# Designing a minibinder for an Oceanospirillales PH domain-containing protein

The target is a PH domain-containing protein from Oceanospirillales.

Target sequence: MMSDETTRHPDIEIYIKSRSLEQILAWLEQLSESLQAVETAGSTHHLSCIIKGQTIPVMIHERALGKAWTSLWFRSDATPWERDLDCAEEASRALDTQVRCIVSGWEDGDDPDEWWRIENGNTEKISWRTE

Starting binder sequence: MKNLTKKQKEVLEKIKELLEKGEIKEAVKLAVEYAFKNIEDSEFVAEIGKLFSNHLNKRFQRLGRMNLTPEQLAFEAMKTLRRYAYYHGIEYKV

Computed backbone of the complex, before any changes:
């Protein structure tokens, strides 16, 4: 089995600290040829964006992990990023805030509490219990 | 009280049966395909995820221990199942 670190991710998911839905949407509009809101249910927003000709379903969960964190999930492998970490680094720069994404937890023996933390151009592994 | 359709209940029973028989790849394939087709139905997708809580790996076991809303659990379950399928070479329809 190949490790998560060396294989293109089948989707992209990041957690963004202390930024409003509007700020995140503005960044997504910058990235996209088109961004369309599809449906909102409470704190969950379903969108569709087009990036480099590819239609990508997107979900945003406001306050996904307490009040501080909004999750952003691109539900396709057609994104411009190879890994969650690549997207997280870009988002952290663009939104000028801390972003986190999962390191592993997909194989036996992997630690599901191991995360990447990206802030101020620094990337480091941390232990983060999200339950 | 869960408001699942008869068809959704049948799908859950099929996945559960596959897991009990040790047919892990087929169970995951079916789970991902139905979760993908029904992503807006958080209650159904959350129930799919719960079936795996005592199976597979530590990430699925965490799903069973977490006190999540159906919406949150559906989100975590879909992500976990999709990535598990990817890393274990399990093919499914998008």
């Amino acid at each position: 089995m190949m490790s998560d670190e060396t294989t293109r991710h089948p989707d992209i998911e990041i957690y963004i600290k202390s930024r409003s839905l509007e700020q995140i949407l503005a960044w997504l509009e910058q990235l996209s040829e088109s961004l369309q809101a599809v449906e909102t249910a409470g704190s969950t927003h379903h969108l569709s964006c087009i990036i480099k000709g590819q239609t990508i379903p997107v979900m945003i969960h406001e306050r996904a992990l307490g009040k501080a964190w909004t999750s952003l999930w691109f539900r396709s492998d057609a994104t411009p990023w190879e890994r969650d970490l690549d997207c997280a680094e870009e988002a952290s720069r663009a939104l000028d805030t801390q972003v986190r994404c999962i390191v592993s937890g997909w194989e036996d023996g992997d630690d599901p509490d191991e995360w990447w933390r990206i802030e101020n151009g620094n990337t480091e592994k941390i232990s983060w219990r999200t339950e | 009280m869960k408001n699942l359709t008869k068809k959704q209940k049948e799908v859950l029973e099929k996945i559960k049966e596959l897991l009990e028989k040790g047919e892990i790849k087929e169970a995951v394939k079916l789970a991902v395909e139905y979760a993908f087709k029904n992503i807006e139905d958080s209650e159904f997708v959350a129930e799919i995820g719960k079936l795996f809580s005592n199976h597979l790996n530590k990430r699925f076991q965490r799903l069973g221990r977490m006190n999540l809303t159906p919406e949150q659990l559906a989100f975590e379950a879909m992500k976990t199942l999709r990535r598990y399928a990817y890393y274990h070479g399990i093919e499914y329809k998008v």

All structures and binding outcomes here are computed predictions, not laboratory measurements.

## Candidate 1: M78H and R83L

Could M78H and R83L boost predicted binding to the target?

Prediction: No, they likely reduce it sharply.

Both swaps sit in binder helix 5. In the starting design, our first incumbent, Met78 rests against target Trp73. Arg83 touches target Pro10 and Trp106, hydrogen-bonds to the Asp11 backbone, and forms salt bridges with Asp11 and Asp84. Leucine cannot make these polar bonds, a plausible cost, but the candidate has no reliable modelled position and either swap could be responsible.

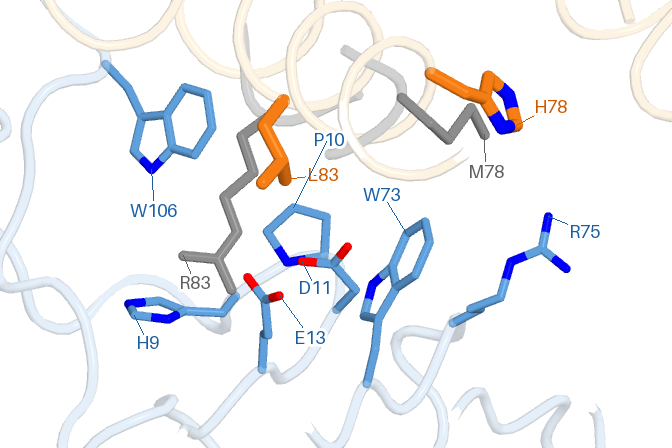
R83L and M78H near target Asp11, Trp73 and Trp106, with old side chains gray, new ones orange and target residues blue. These views use one predicted model apiece and draw its polar contacts as dashes; the discussion ignores those that don't recur across predictions.

## Candidate 2: E71R, K79A and R82H

Do E71R, K79A and R82H make the binder less effective in the model?

Prediction: Yes, less effective.

On the incumbent's helix 5, Glu71 hydrogen-bonds to target Thr44, Lys79 to target Tyr15, and Arg82 to the backbone of target Pro10. Lys79 and Arg82 also pair with target Glu13 and Asp11, respectively. The swaps reverse one charge and largely remove two others, which may spoil the electrostatic match. The new contacts are uncertain.

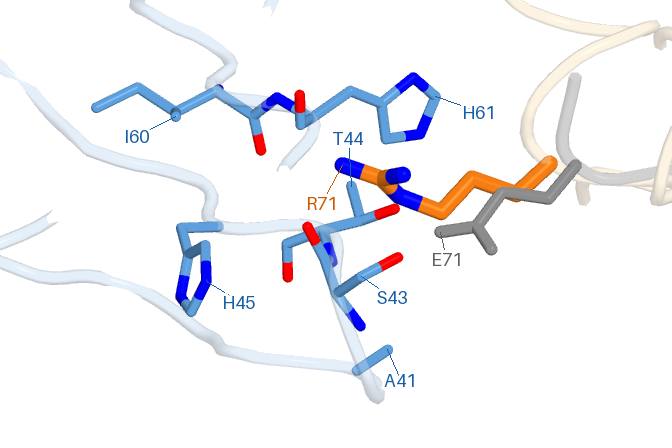
E71R near target Ser43, Thr44 and His61, with the candidate overlaid on the incumbent's pose.

## Candidate 3: R83Q

Which direction does predicted binding move with R83Q?

Prediction: Downward.

Here binder Arg83 changes alone. Glutamine can still hydrogen-bond, but it is shorter and neutral, so it cannot form salt bridges with target Asp11 and Asp84. The model does not place this candidate reliably, yet the result suggests that the acidic patch favors a long, positive side chain.

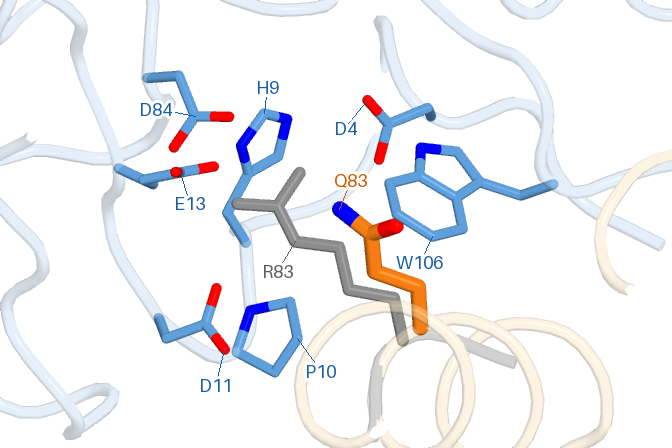
R83Q overlaid on the incumbent's pose, near target Asp11, Asp84 and Trp106.

## Candidate 4: E40S, F75M and E76L

Does the candidate with E40S, F75M and E76L lose or gain predicted affinity relative to the incumbent?

Prediction: Neither, so the incumbent stays.

In a binder loop, Glu40 only grazes target Glu39 and His46, whereas Ser40 hydrogen-bonds to that glutamate. On helix 5, Phe75 lies against target Met59, His61, Ser71 and Trp73; methionine keeps only Met59 and His61. Binder Leu76 gives up a hydrogen bond to target Tyr15, but removes a negative charge near Glu13 and touches Leu65. Binder Arg62 and Arg65 also lose polar contacts. Gains and losses may cancel.

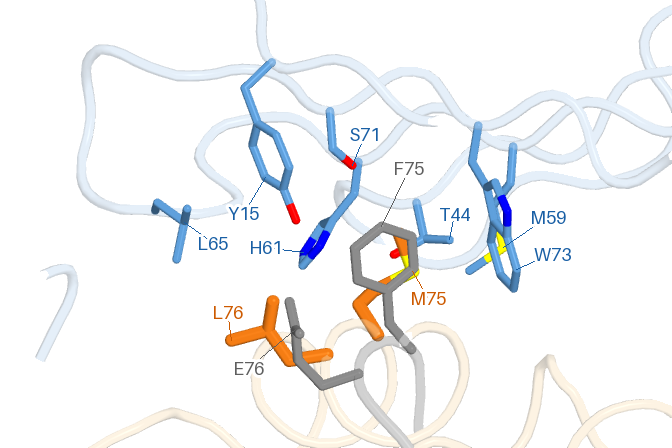
F75M and E76L beside target Tyr15, Met59, His61, Leu65 and Trp73.

## Candidate 5: Y87H

Suppose Y87H is present. Should we expect a poorer binder?

Prediction: Yes, a poorer one.

Tyr87, on binder helix 5, hydrogen-bonds to target Asp4 and leans against both Asp4 and Trp106. Histidine's smaller ring may not span those partners, although no dependable pose is available to show it.

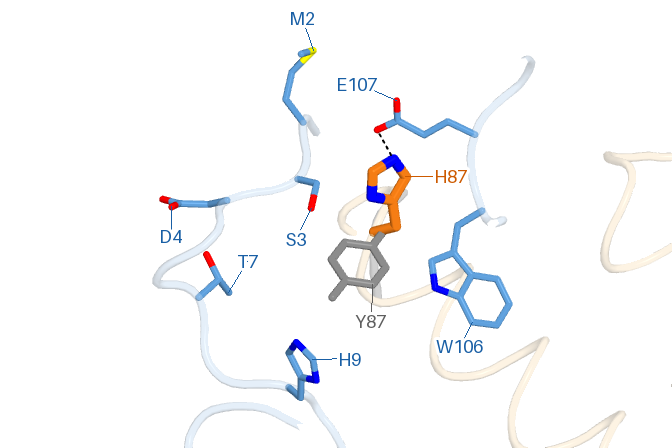
Y87H near target Asp4 and Trp106.

## Candidate 6: F75Y and Y87N

Is the candidate with F75Y and Y87N expected to bind more weakly than the incumbent, or more strongly?

Prediction: More weakly, most likely.

Binder position 75 gains a hydroxyl where phenylalanine meets target Met59, His61 and Trp73. Position 87 loses the ring that touches target Asp4 and Trp106. The new arrangement is unresolved. Candidate 5 makes the loss of Tyr87 a reasonable suspect, leaving the effect of F75Y unknown.

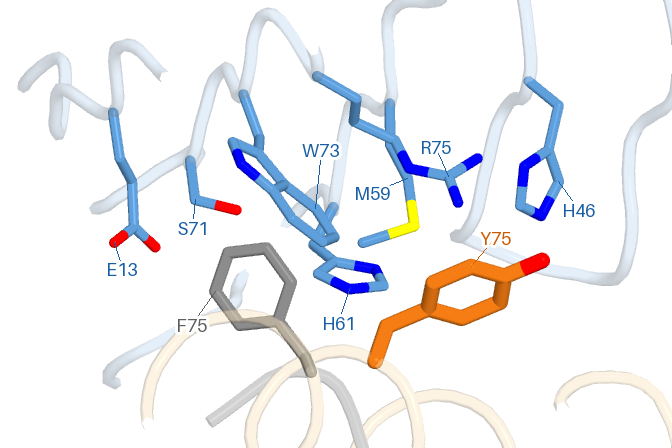
F75Y near target Met59, His61, Ser71 and Trp73.

## Candidate 7: F75K

Could F75K strengthen modelled binding?

Prediction: Yes, likely by a large margin. This candidate becomes the incumbent.

Binder Lys75 keeps phenylalanine's contacts with target Met59, His61 and Trp73, though not Ser71. It adds a salt bridge to target Glu13 and a hydrogen bond to Tyr15, which binder Lys79 gives up. Lysine's hydrocarbon stem and charged tip appear to suit this mixed surface. Other contacts shift too, including a new bond from binder Gln72 to the backbone of target Ala64, so the salt bridge need not be the cause.

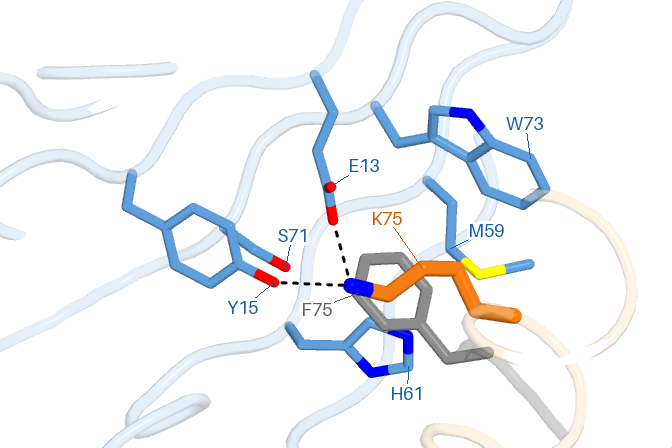
F75K among target Glu13, Tyr15, Met59, His61 and Trp73.

## Candidate 8: I39E and R59K

Do I39E and R59K render the binder less effective in the model?

Prediction: No, far more effective. Both join F75K in the incumbent.

In a binder loop, Ile39 simply touches target Arg75, while Glu39 offers an opposite charge and forms a salt bridge. On helix 4, Lys59 retains arginine's packing against target Ile102, Gly105, Trp106 and Pro112, keeping the backbone bond to Ser104 but not that to Pro112.

Elsewhere, binder Phe36, Arg62 and Arg65 gain contacts with target Trp73, Trp115 and Asp113, respectively, while binder Lys75 loses its salt bridge. The new pairing with target Arg75 is an appealing explanation, but neither swap is tested alone.

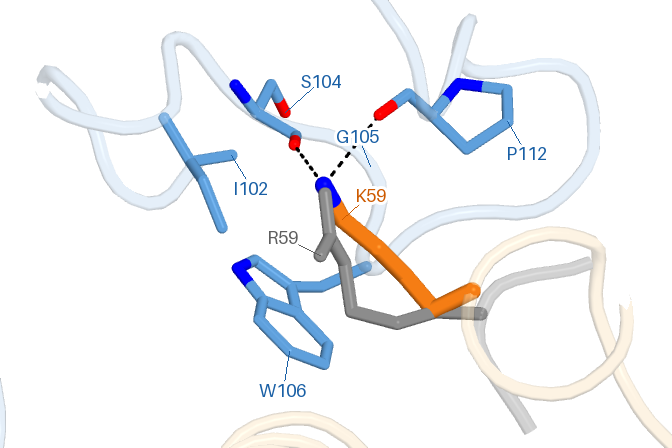
R59K beside target Ile102, Ser104, Trp106 and Pro112.

## Candidate 9: T80L

Which way does computed binding move with T80L?

Prediction: Steeply downward.

On binder helix 5, both Thr80 and its replacement touch target Trp106. Binder Lys59 shifts its backbone bond from target Ser104 to Gly105, and binder Lys75 leaves target Thr44 while regaining its bridge to Glu13. The bulkier leucine may disturb the fit, but these contacts do not explain so large a drop.

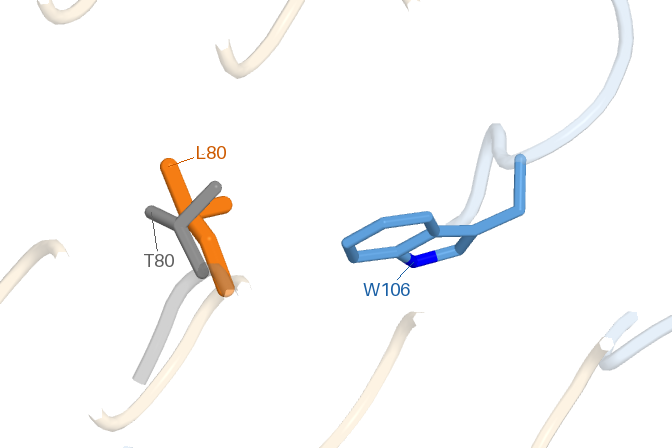
T80L next to target Trp106.

## Candidate 10: L56P, K75F and A77L

With L56P, K75F and A77L, does the binder lose or gain predicted affinity?

Prediction: It gains. The new incumbent carries these swaps along with I39E and R59K.

Binder loop residue Leu56 has no lasting target contact, whereas Pro56 meets target Asp108 and may stiffen the loop. Neighboring Asn57 also reaches Asp108 and recovers a bond to the backbone of target Trp106. The restored Phe75 keeps lysine's contacts with target Thr44, Met59 and His61 and adds Ser71 and Trp73.

Position 77 on helix 5 makes no steady target contact before or after, so any effect is probably indirect. Because the swaps arrive together, they do not show that phenylalanine itself beats lysine.

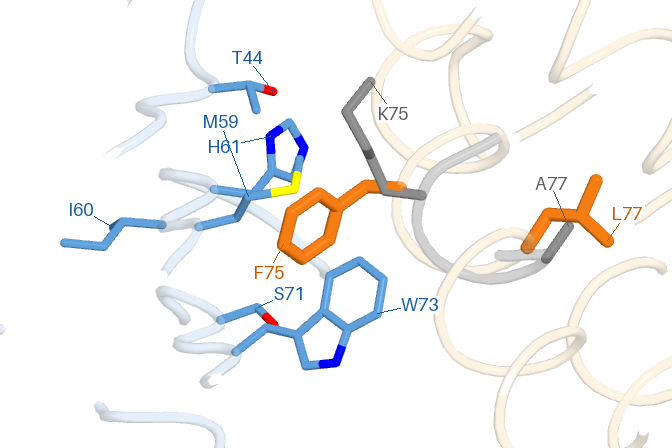
K75F and A77L with target Thr44, Met59, His61, Ser71 and Trp73.

## Candidate 11: N57H and R83Y

Suppose the incumbent carries N57H and R83Y. Would it be a poorer binder in the model?

Prediction: Yes, a much poorer one.

Binder Asn57 bonds to the backbone of target Trp106, and Arg83 now pairs with target Asp11, Glu13 and Asp84. Histidine changes the loop residue's shape, and tyrosine offers the acids no positive charge. The candidate cannot be placed with confidence, but the outcome agrees with earlier losses of Arg83. N57H may contribute too.

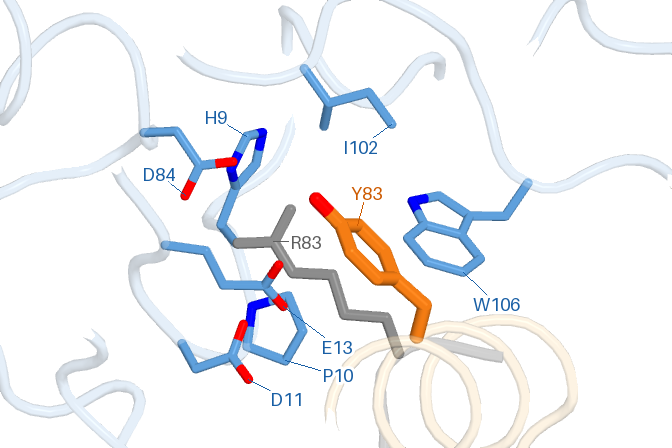
R83Y overlaid on the incumbent's pose, near target Asp11, Glu13 and Asp84.

## Candidate 12: R62D, R65L and Y87V

Would R62D, R65L and Y87V make predicted binding weaker or stronger?

Prediction: Far weaker, most likely.

On binder helix 4, Arg62 and Arg65 both form salt bridges with target Asp113, and Arg62 also contacts Pro112, Trp115, Trp128 and Thr130. Aspartate could repel Asp113, and leucine cannot pair with it. Val87 lacks the ring that covers target Asp4, Pro10 and Trp106. Any of these could hurt, and the model offers no trustworthy new pose.

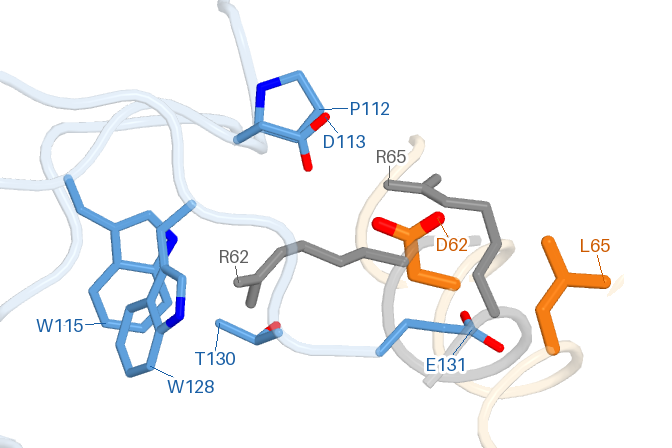
R62D and R65L near target Pro112, Asp113, Trp115 and Thr130.

## Candidate 13: M66S

Could M66S improve computed binding?

Prediction: No, it likely reduces it.

Met66, on binder helix 4, nestles against target Leu65 and Thr130. The short, polar serine loses both and only brushes Glu131. Nearby, binder Arg62 loses its contacts with target Trp115 and Trp128. A larger nonpolar side chain seems to support this part of the interface.

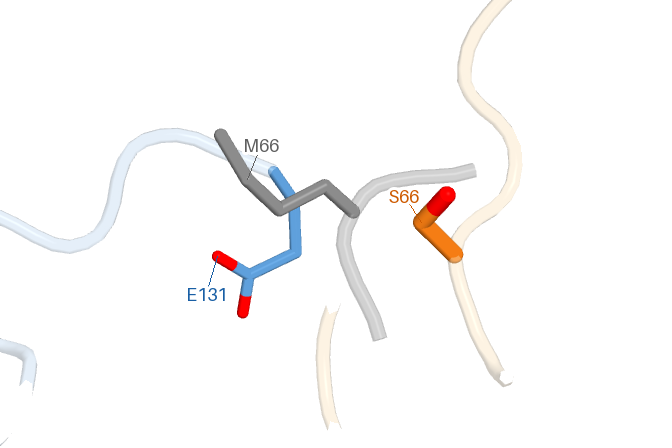
M66S near target Glu131, with the incumbent overlaid on the candidate's pose.

## Candidate 14: L68Q and M78Y

Are L68Q and M78Y expected to make the binder less effective?

Prediction: Yes, far less effective.

Binder loop residue Leu68 skims target Ala64 and Leu65, while glutamine makes no steady contact. Tyr78 touches target Trp73, as methionine does. Farther away, binder Asn57, Lys59 and Arg62 lose contacts with target Asp108, Ser104 and Pro112, respectively. The rigid ring may shift the binder, but losing leucine could also matter.

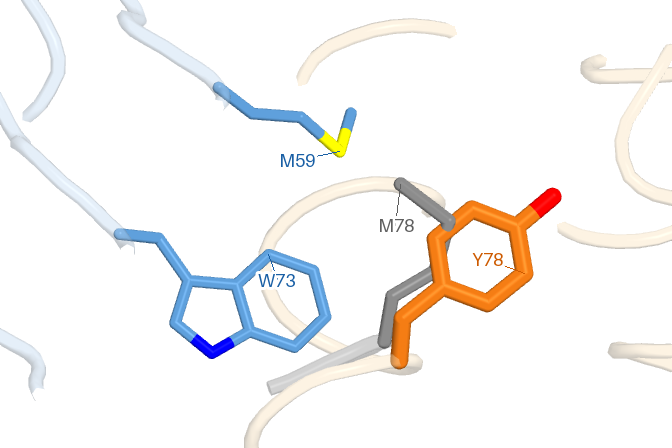
M78Y beside target Met59 and Trp73.

## Candidate 15: M66L

In which direction does M66L move predicted binding?

Prediction: Nowhere; it stays about flat, and the incumbent remains.

Binder Leu66 keeps methionine's contact with target Thr130 but loses Leu65. Taken with the serine result, this suggests that nonpolar bulk matters more here than methionine's exact shape.

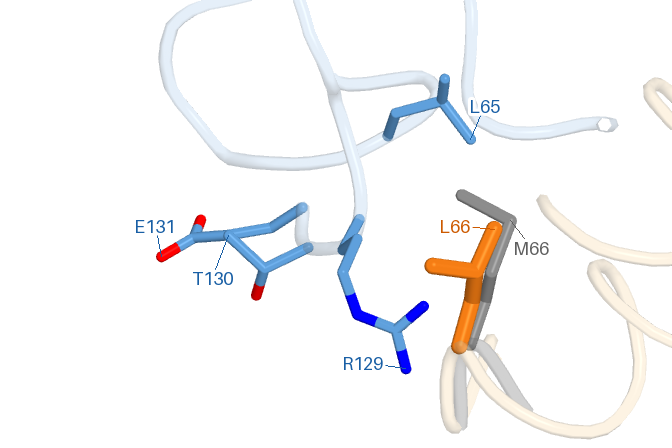
M66L near target Leu65 and Thr130.

## Candidate 16: K59S

Does the K59S candidate lose or gain modelled affinity relative to the incumbent?

Prediction: It loses affinity.

Binder Lys59 stretches along target Ile102, Trp106 and Pro112, hydrogen-bonding to Ser104 and the Gly105 backbone. Serine keeps only the Gly105 bond. Binder Pro56 and Asn57 also stop packing against target Asp108, though Asn57 gains a hydrogen bond to it. Since arginine and lysine both fill this site, length probably matters.

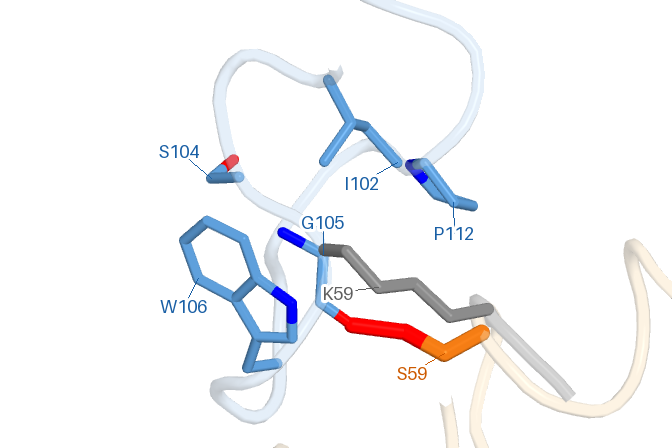
K59S among target Ile102, Ser104, Gly105, Trp106 and Pro112.

## Candidate 17: P56K

Suppose P56K is introduced. Would we expect a poorer binder?

Prediction: No, about as good as before. The incumbent keeps Pro56.

Both residues touch target Asp108 from the binder loop, and lysine forms no salt bridge despite its opposite charge. Proline's rigidity therefore seems dispensable here.

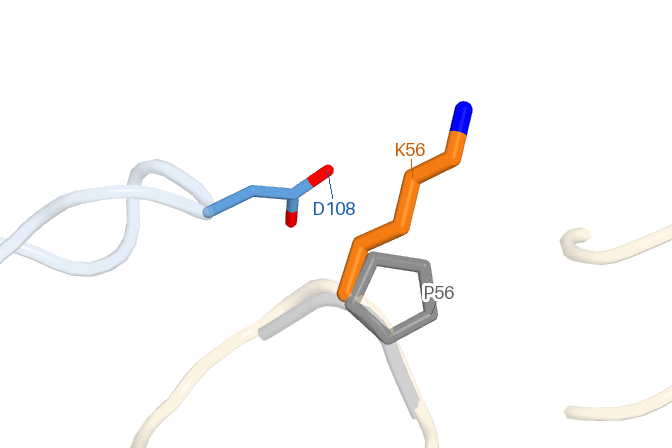
P56K next to target Asp108.

## The resulting design

Candidate 10 is the best overall and is predicted to bind far better than the start. It carries I39E, L56P, R59K and A77L, with position 75 back at phenylalanine.

Final binder sequence: MKNLTKKQKEVLEKIKELLEKGEIKEAVKLAVEYAFKNEEDSEFVAEIGKLFSNHPNKKFQRLGRMNLTPEQLAFELMKTLRRYAYYHGIEYKV

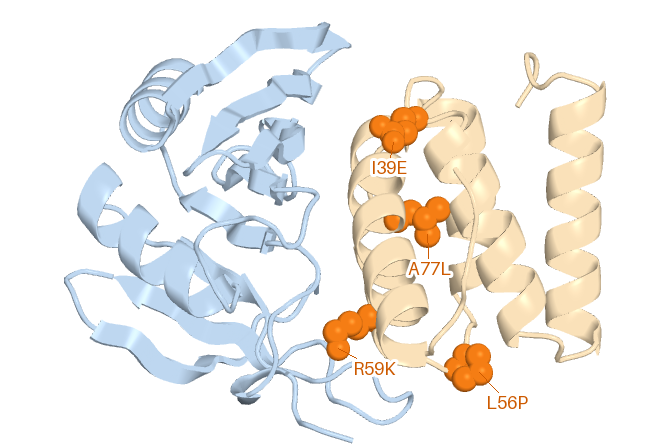
The whole complex, with the target pale blue, the binder pale orange and side chains that differ from the start as orange spheres.

## What this target wants from a binder

The predictions favor positive binder side chains facing the target's acids. The clearest case is Arg83, opposite target Asp11, Glu13 and Asp84. Binder Arg82 also pairs with Asp11, and Arg62 and Arg65 with target Asp113, while binder Glu39 complements target Arg75. These positions change only in combinations, so their individual worth is less certain.

Around target Trp106, the predictions favor a long side chain at binder position 59, compact threonine at 80 and tyrosine at 87. Binder position 66 suits methionine or leucine, and 56 accepts proline or lysine. At 75, phenylalanine and lysine each appear in improved designs, lying against target Met59 and His61. Binder Met78 is the cautious choice beside target Trp73.

The predictions discourage removing the charge at binder position 83, shrinking 59, 66 or 87 to smaller polar residues, and enlarging 80 to leucine.